A binder for this site on a putative bacterial pterin-4-alpha-carbinolamine dehydratase faced a mixed chemical problem. Nonpolar side chains lay among carboxylates and histidines, on a surface built from helix, strand and loop. Covering such a surface means shielding its greasy parts from water without leaving its polar groups short of partners.

Target sequence: MSAASEQDLNRRSCVPCEGGVPPVAPDEAREQVRRLPGWSITADGRGIRREWTVKNFMAGIEFFDRLARLAEEEGHHPDLHLEGYRKVAVVLTTHAIGGLSENDFILAAKINQLPIASKS

Starting minibinder, 82 residues: MKKRIIFVADLRRKGAMRELVRLLKEKYEEYMRTRRDLPERLYRRGEEGPDALVGIFEYEGDPETPRISIYSREEMERILRS

In silico complex, binder last:
């Protein structure tokens, strides 16, 4: 039940998550998120979210294209937002169980490795 | 006066999310080139269900406020209720 490192998560692959299994417990999710730079638990506790400020709108589009390729490879798809100037937000949740699964944390670790043209 | 162009794609189709990104990019580029209102439209590329993705291009007539979002169907339904 211990949290995995970001490196360990990045080596894993997402697997299909069927309904009927419970979401990751809140304490467990909090421990795991501490190991994922930039990510935080959503207000409703059912997801994790990270934001970036990108160089420009097209940098956000290019990041989403890379993310979409990754999501298809893993079979797990986040919600994506690109707003205003250059705010990118990615939200991960597992809709089949109404909360967080290991897939959400695995994909978060992999997303952290994608190139992004940000202002830091 | 928000305007929306909406794409719905079946997530189970290969390349669904990448296609949404491409279509949203095209609408962004069209809006920025012409600076004209785009027709509000709904495009469907798949079946209804929890595996659908919804892509939205939004703007308020200000060229610096366009937004792009991709949501699960569940999230989109929540937004439409608000």
């Amino acid at each position: 039940m211990s949290a995995a490192s970001e490196q360990d998560l990045n080596r894993r692959s997402c697997v299909p998550c069927e309904g009927g299994v419970p979401p990751v417990a809140p304490d467990e999710a909090r421990e795991q998120v501490r190991r994922l730079p930039g990510w935080s638990i959503t207000a409703d506790g059912r997801g994790i979210r990270r934001e970036w400020t990108v160089k420009n709108f097209m940098a956000g589009i290019e990041f989403f294209d890379r993310l979409a390729r990754l999501a298809e490879e893993e079979g797990h798809h986040p919600d994506l937002h690109l707003e205003g100037y250059r705010k990118v937000a990615v939200v991960l949740t597992t809709h089949a169980i109404g909360g967080l699964s290991e897939n959400d944390f695995i994909l978060a670790a992999k997303i952290n490795q994608l190139p992004i043209a940000s202002k830091s | 006066m928000k305007k929306r162009i909406i794409f719905v794609a079946d997530l189970r189709r290969k390349g669904a999310m990448r296609e949404l990104v491409r279509l949203l990019k095209e609408k962004y580029e069209e809006y920025m080139r012409t600076r004209r209102d785009l027709p509000e439209r709904l495009y469907r590329r798949g079946e209804e269900g929890p595996d659908a993705l919804v892509g939205i291009f939004e703007y308020e007539g200000d060229p610096e406020t366009p937004r792009i979002s991709i949501y699960s169907r569940e999230e989109m339904e929540r937004i439409l209720r608000s």

All structures and effects on binding were computed rather than measured, so every ranking is a prediction. Each mutant was made from the incumbent, the best design up to that point, and compared with it.

## Mutant 1: position 68

Swapping isoleucine 68 to asparagine ranked far lower. On the binder's fourth strand, Ile68 had rested against target Phe57 and shared a backbone hydrogen bond with target Leu82. The mutant could not be placed reliably on the target, which suggested that a polar amide was a poor match for these nonpolar surroundings.

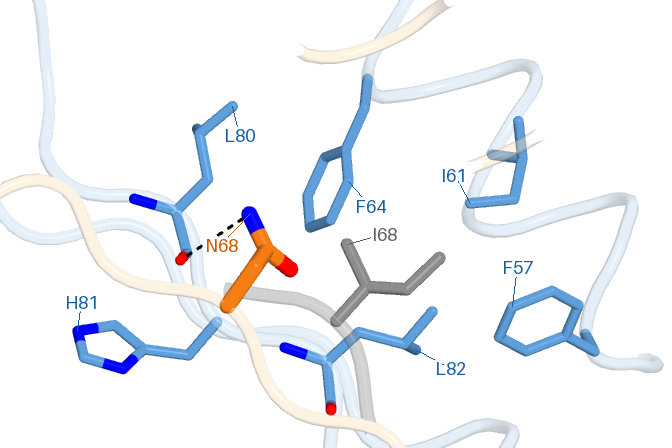
Binder isoleucine 68 to asparagine near target Phe57 and Leu82, with the old side chain gray, the new one orange and target residues blue. Only one of the repeated predictions is pictured each time, with dashes for its possible hydrogen bonds; the description keeps to bonds found in a majority of the models.

## Mutant 2: positions 28 and 70

Together, tyrosine 28 to valine and isoleucine 70 to methionine ranked much lower. In the binder's first helix, Val28 kept the tyrosine's contact with target Phe57 but lost target Met58. Met70 preserved the packing and backbone bond with target Leu80, while binder Arg18 lost its salt bridge to target Asp65. Thinner hydrophobic cover may have mattered, but neither swap was tested alone.

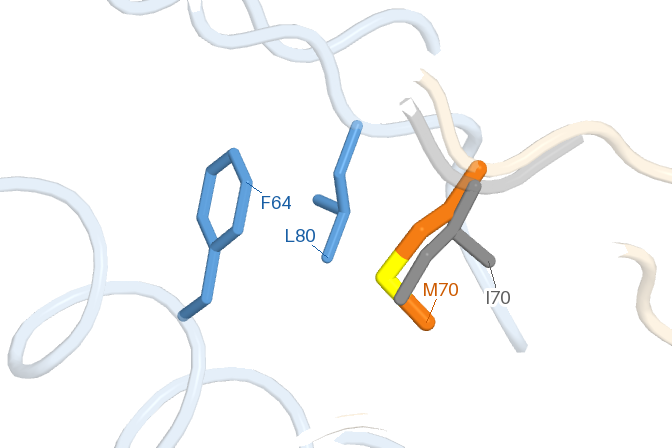
Binder isoleucine 70 to methionine, beside target Phe64 and Leu80.

## Mutant 3: position 67

Arginine 67 to serine ranked higher and became the incumbent. Both side chains lay against target Glu83, where the arginine had formed no salt bridge. Binder Tyr28 now reached target Ile61, and binder Glu75 met target Asp79, so the smaller residue may have let the binder settle closer.

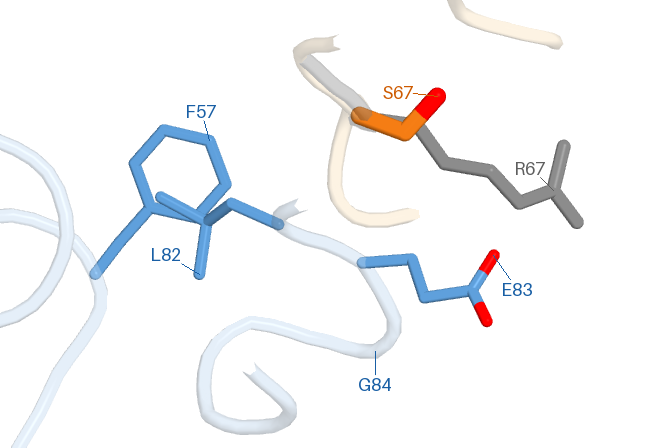
Binder arginine 67 to serine, with target Phe57, Leu82 and Glu83.

## Mutant 4: position 74

Changing glutamate 74 to valine left the rank about the same, and the incumbent stayed. Either residue, in the binder's second helix, leaned on target His95, a contact that apparently did not depend on charge.

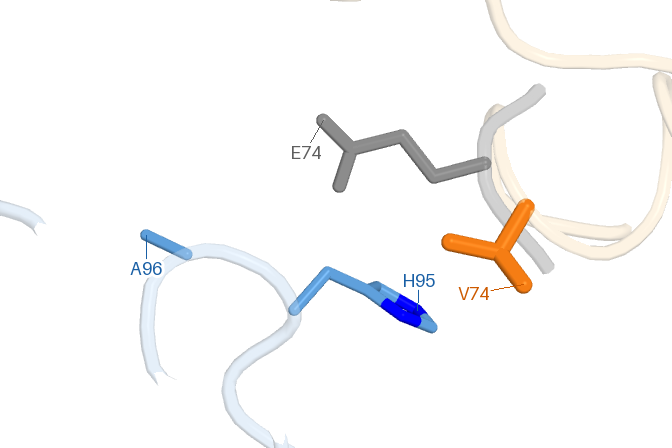
Binder glutamate 74 to valine, near target His95 and Ala96.

## Mutant 5: positions 68 and 70

The mutant combining isoleucine 68 to lysine with isoleucine 70 to alanine ranked far lower. The two isoleucines had covered target Phe57, Phe64, Leu80 and Leu82, and without them no dependable binding arrangement emerged. Placing a charge in that patch and removing nonpolar bulk were both plausible costs.

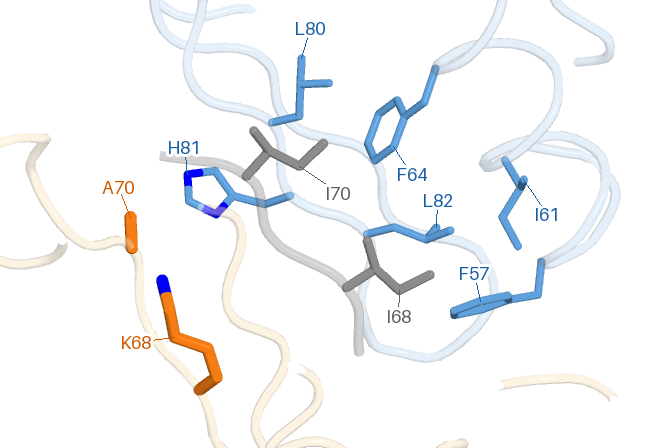
Binder isoleucine 68 to lysine and isoleucine 70 to alanine, overlaid on the earlier design's pose near target Phe57, Phe64, Leu80 and Leu82.

## Mutant 6: position 71

Tyrosine 71 to lysine ranked about level and was not kept. The ring had rested on target Asp79 and His81, which the lysine only grazed. Hydrogen bonds from binder Ser69 to target His81 and from binder Ser72 to target Asp79 also disappeared, suggesting that this polar stretch tolerated some rearrangement.

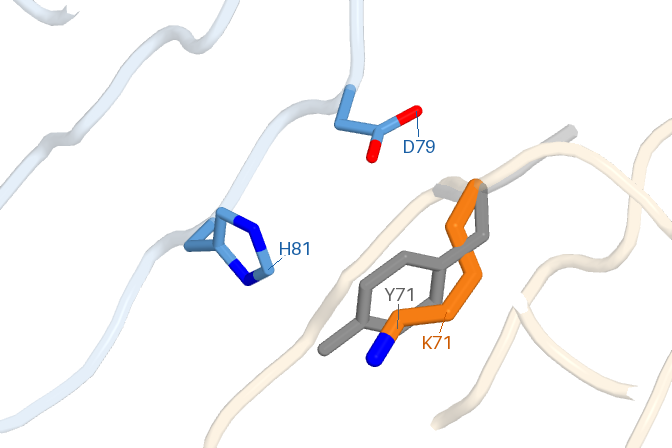
Binder tyrosine 71 to lysine, beside target Asp79 and His81.

## Mutant 7: positions 15 and 69

Pairing glycine 15 to tryptophan with serine 69 to phenylalanine made little difference, and the incumbent held. Like the glycine, Trp15 hardly reached target Glu72. Phe69 exchanged a hydrogen bond to target His81 for packing against that histidine and target Glu83, possibly an even trade.

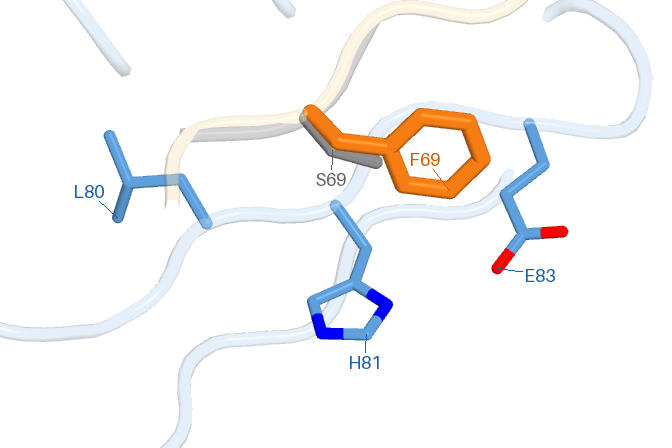
Binder serine 69 to phenylalanine, with target His81 and Glu83.

## Mutant 8: position 53

With leucine 53 to phenylalanine, the design ranked lower. The leucine, on the binder's third strand, had only brushed target His77, whereas the ring pressed against it. That added contact did not explain the drop.

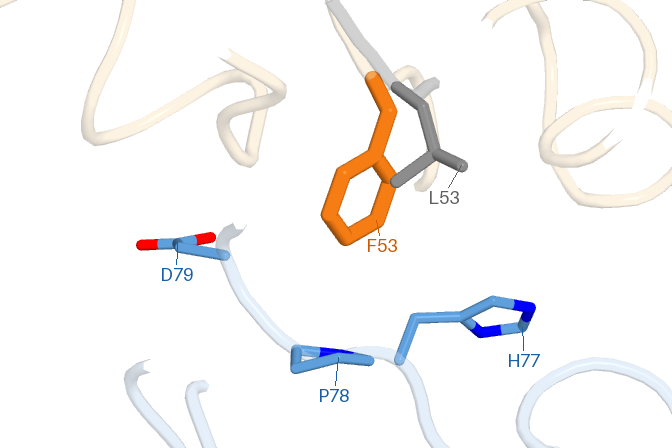
Binder leucine 53 to phenylalanine, near target His77, Pro78 and Asp79.

## Mutant 9: positions 67 and 70

Serine 67 to arginine plus isoleucine 70 to arginine ranked far below the incumbent. Ser67 had touched target Glu83, and Ile70 had packed and paired backbones with target Leu80, but the mutant had no trustworthy placement. Since the starting design had docked with Arg67, the likelier cause was the long, charged side chain at binder position 70, facing a leucine.

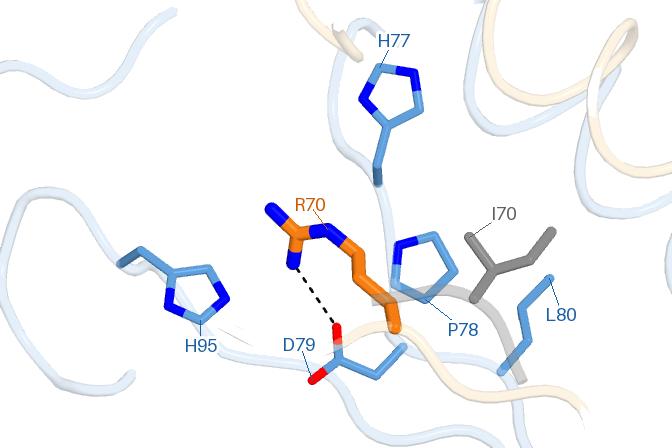
Binder isoleucine 70 to arginine, with target His77, Asp79 and Leu80.

## Mutant 10: positions 17 and 18

Methionine 17 to tyrosine, made with arginine 18 to lysine, ranked lower. Tyr17 kept the methionine's contacts with target Ala68, His77, Pro78 and Leu80, added target Ala71 and Glu72, and hydrogen-bonded to the proline's backbone. Lys18 reached target Glu72 but lacked the arginine's salt bridge to target Asp65, and binder Lys25 lost target Met58. The losses may have outweighed the gains, though neither swap could be blamed alone.

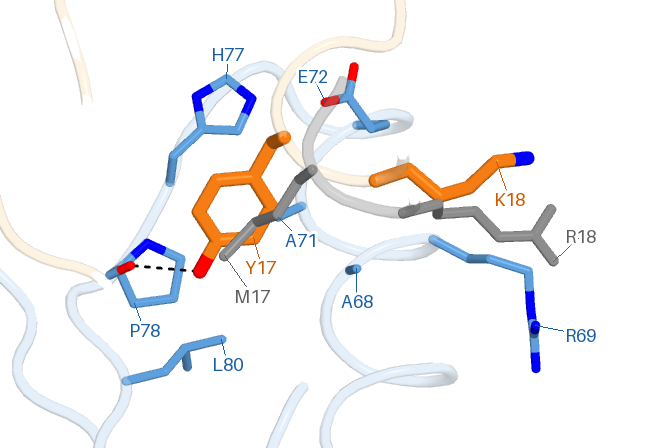
Binder methionine 17 to tyrosine and arginine 18 to lysine, among target Ala68, Glu72, His77 and Pro78.

## Mutant 11: positions 11 and 65

Leucine 11 to alanine and threonine 65 to serine together ranked higher, and both were carried forward. Each shortened a binder loop residue: Ala11 largely withdrew from target His77, and Ser65 gave up target Tyr85, which binder Glu64 now met. The loops may have sat more comfortably, but the contacts offered no clear reason for the gain.

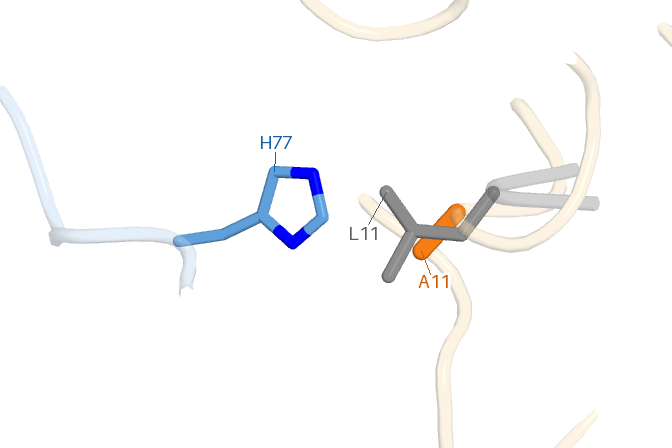
Binder leucine 11 to alanine, beside target His77.

## Mutant 12: position 68

On changing isoleucine 68 to tryptophan, the rank fell steeply. The indole retained contacts with target Phe57, Ile61 and Phe64, kept the backbone bond to target Leu82 and added packing there. Lost contacts therefore could not account for the result; perhaps the rigid ring was too large to fit without strain.

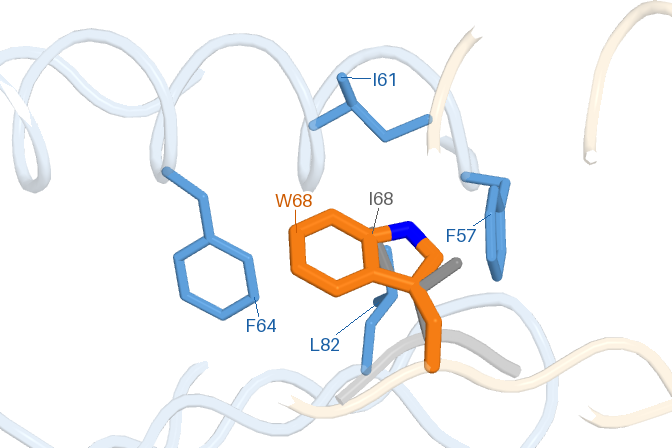
Binder isoleucine 68 to tryptophan, among target Phe57, Ile61, Phe64 and Leu82.

## Mutant 13: positions 64 and 71

The mutant carrying glutamate 64 to arginine and tyrosine 71 to valine ranked higher and took over as incumbent. Arg64 lay against target Tyr85, as the glutamate had. Val71 stayed on target Asp79 but gave up the tyrosine's hydrogen bond to target His81. Arginine can stack well on aromatic rings and valine favors strands, so either swap might have helped.

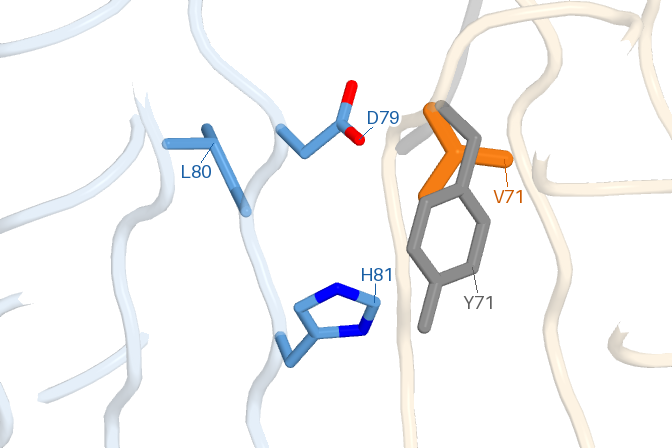
Binder tyrosine 71 to valine, with target Asp79, Leu80 and His81.

## Mutant 14: positions 68 and 79

Isoleucine 68 to methionine with isoleucine 79 to leucine roughly tied the incumbent, which remained. Met68 reproduced the contacts with target Phe57, Ile61, Phe64 and Leu82, backbone bond included, consistent with a need for a medium-sized nonpolar side chain. Binder Leu79 lost only a marginal touch on target His81.

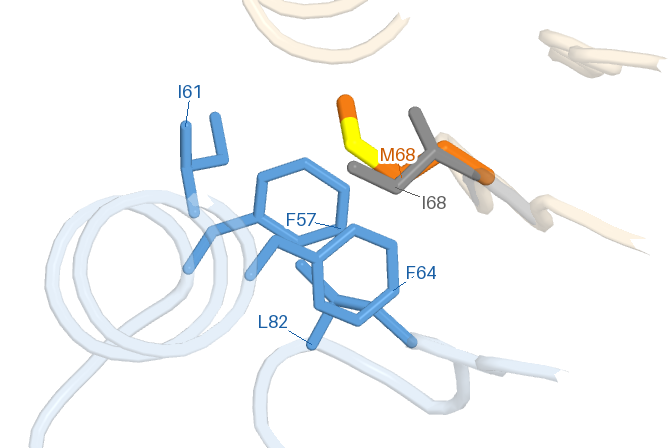
Binder isoleucine 68 to methionine, among target Phe57, Ile61, Phe64 and Leu82.

## Mutant 15: positions 25 and 66

After lysine 25 to glutamate and proline 66 to isoleucine, the rank was essentially unchanged, and neither swap was kept. Glu25 still lay on target Met58 and Ile61, and Ile66 on target Phe57. Tolerance of the reversed charge suggested that binder position 25 contributed mainly through its carbon chain.

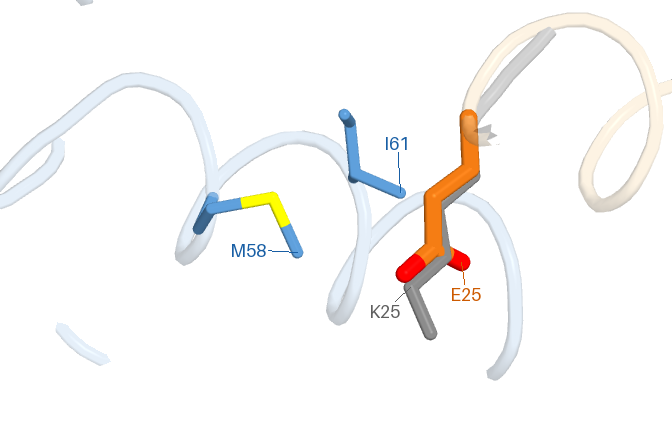
Binder lysine 25 to glutamate, beside target Met58 and Ile61.

## Mutant 16: position 76

Methionine 76 to alanine ranked alongside the incumbent without replacing it. Neither residue made lasting contact with the target from the binder's second helix. Binder Ile68 lost touch with target Ile61, at no evident cost.

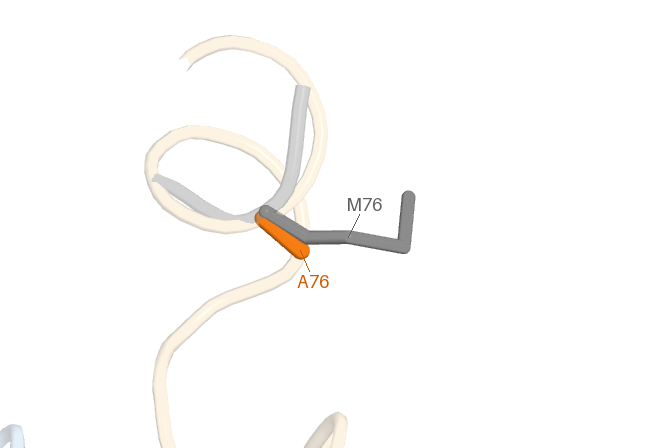
Binder methionine 76 to alanine, with no target residue near enough to draw.

## Mutant 17: position 14

Swapping lysine 14 to arginine had no appreciable effect on rank, so the lysine stayed. It had only skimmed target Glu72 from a binder loop, and the arginine found no consistent partner, so little was probably at stake.

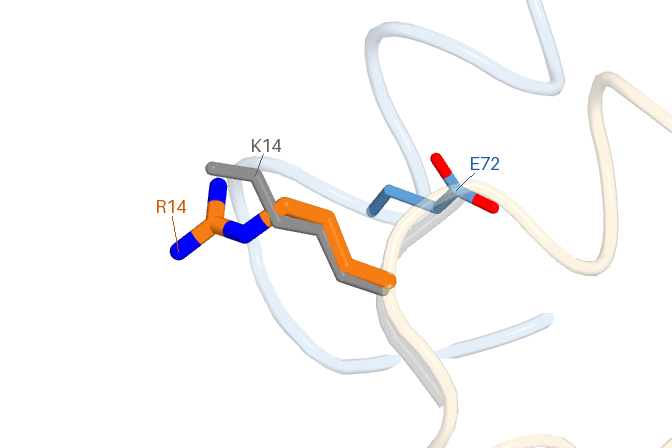
Binder lysine 14 to arginine, near target Glu72.

## Mutant 18: positions 17 and 69

Methionine 17 to tyrosine, this time with serine 69 to arginine, ranked about even and was not adopted. Tyr17 again added contact with target Ala71 and a bond to the backbone of target Pro78. Arg69 kept the hydrogen bond to target His81 and formed a salt bridge with target Glu83. Meanwhile binder Arg18 lost its bridge to target Asp65, and binder Lys25 and Leu53 parted from target Met58 and His77, respectively. Gains and losses may have cancelled.

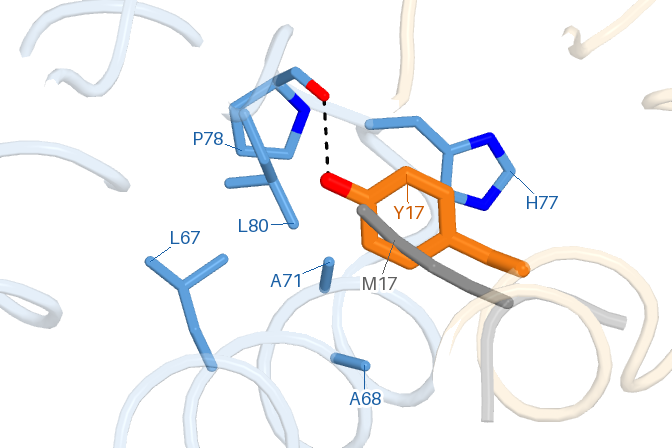
Binder methionine 17 to tyrosine, among target Ala68, Ala71, His77 and Pro78.

## The overall best and what the target favored

Mutant 13 was the best design and ranked far higher than the start. It carried leucine 11 to alanine, glutamate 64 to arginine, threonine 65 to serine, arginine 67 to serine and tyrosine 71 to valine.

Final sequence: MKKRIIFVADARRKGAMRELVRLLKEKYEEYMRTRRDLPERLYRRGEEGPDALVGIFEYEGDPRSPSISIVSREEMERILRS

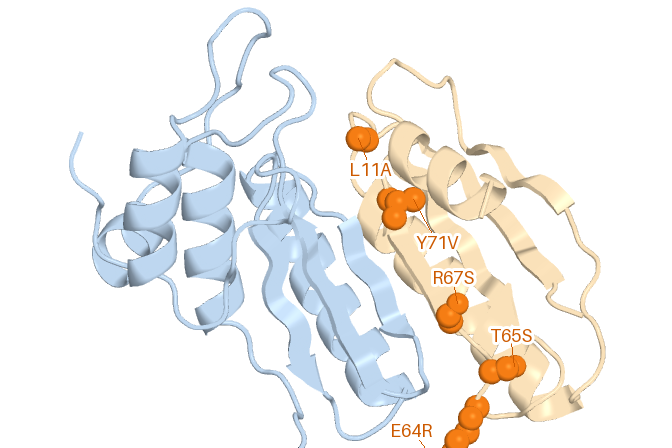
The whole final complex, with the target pale blue, the binder pale orange and side chains that differ from the start as orange spheres.

The predictions favored a binder strand paired with the backbone of target Leu80 and Leu82, anchored by nonpolar side chains at binder positions 68 and 70. Position 68 suited isoleucine or methionine, while asparagine and tryptophan each ranked far lower. Isoleucine was the safest choice at 70, since every replacement fared badly, although always alongside another swap.

Beside that strand, the binder's first helix laid Met17, Val21, Lys25 and Tyr28 across a surface running from target His77 to Phe57, and binder Arg18 bridged to target Asp65. Around this core, the predictions favored serine over arginine at binder position 67, along with the pairs Ala11 with Ser65 and Arg64 with Val71. Binder positions 14, 15, 25, 66, 69, 74, 76 and 79 tolerated the swaps tried.

On these predictions, the things to avoid were polar or charged side chains at the two strand anchors and aromatic bulk at binder positions 53 and 68, where extra contact came with weaker predicted binding.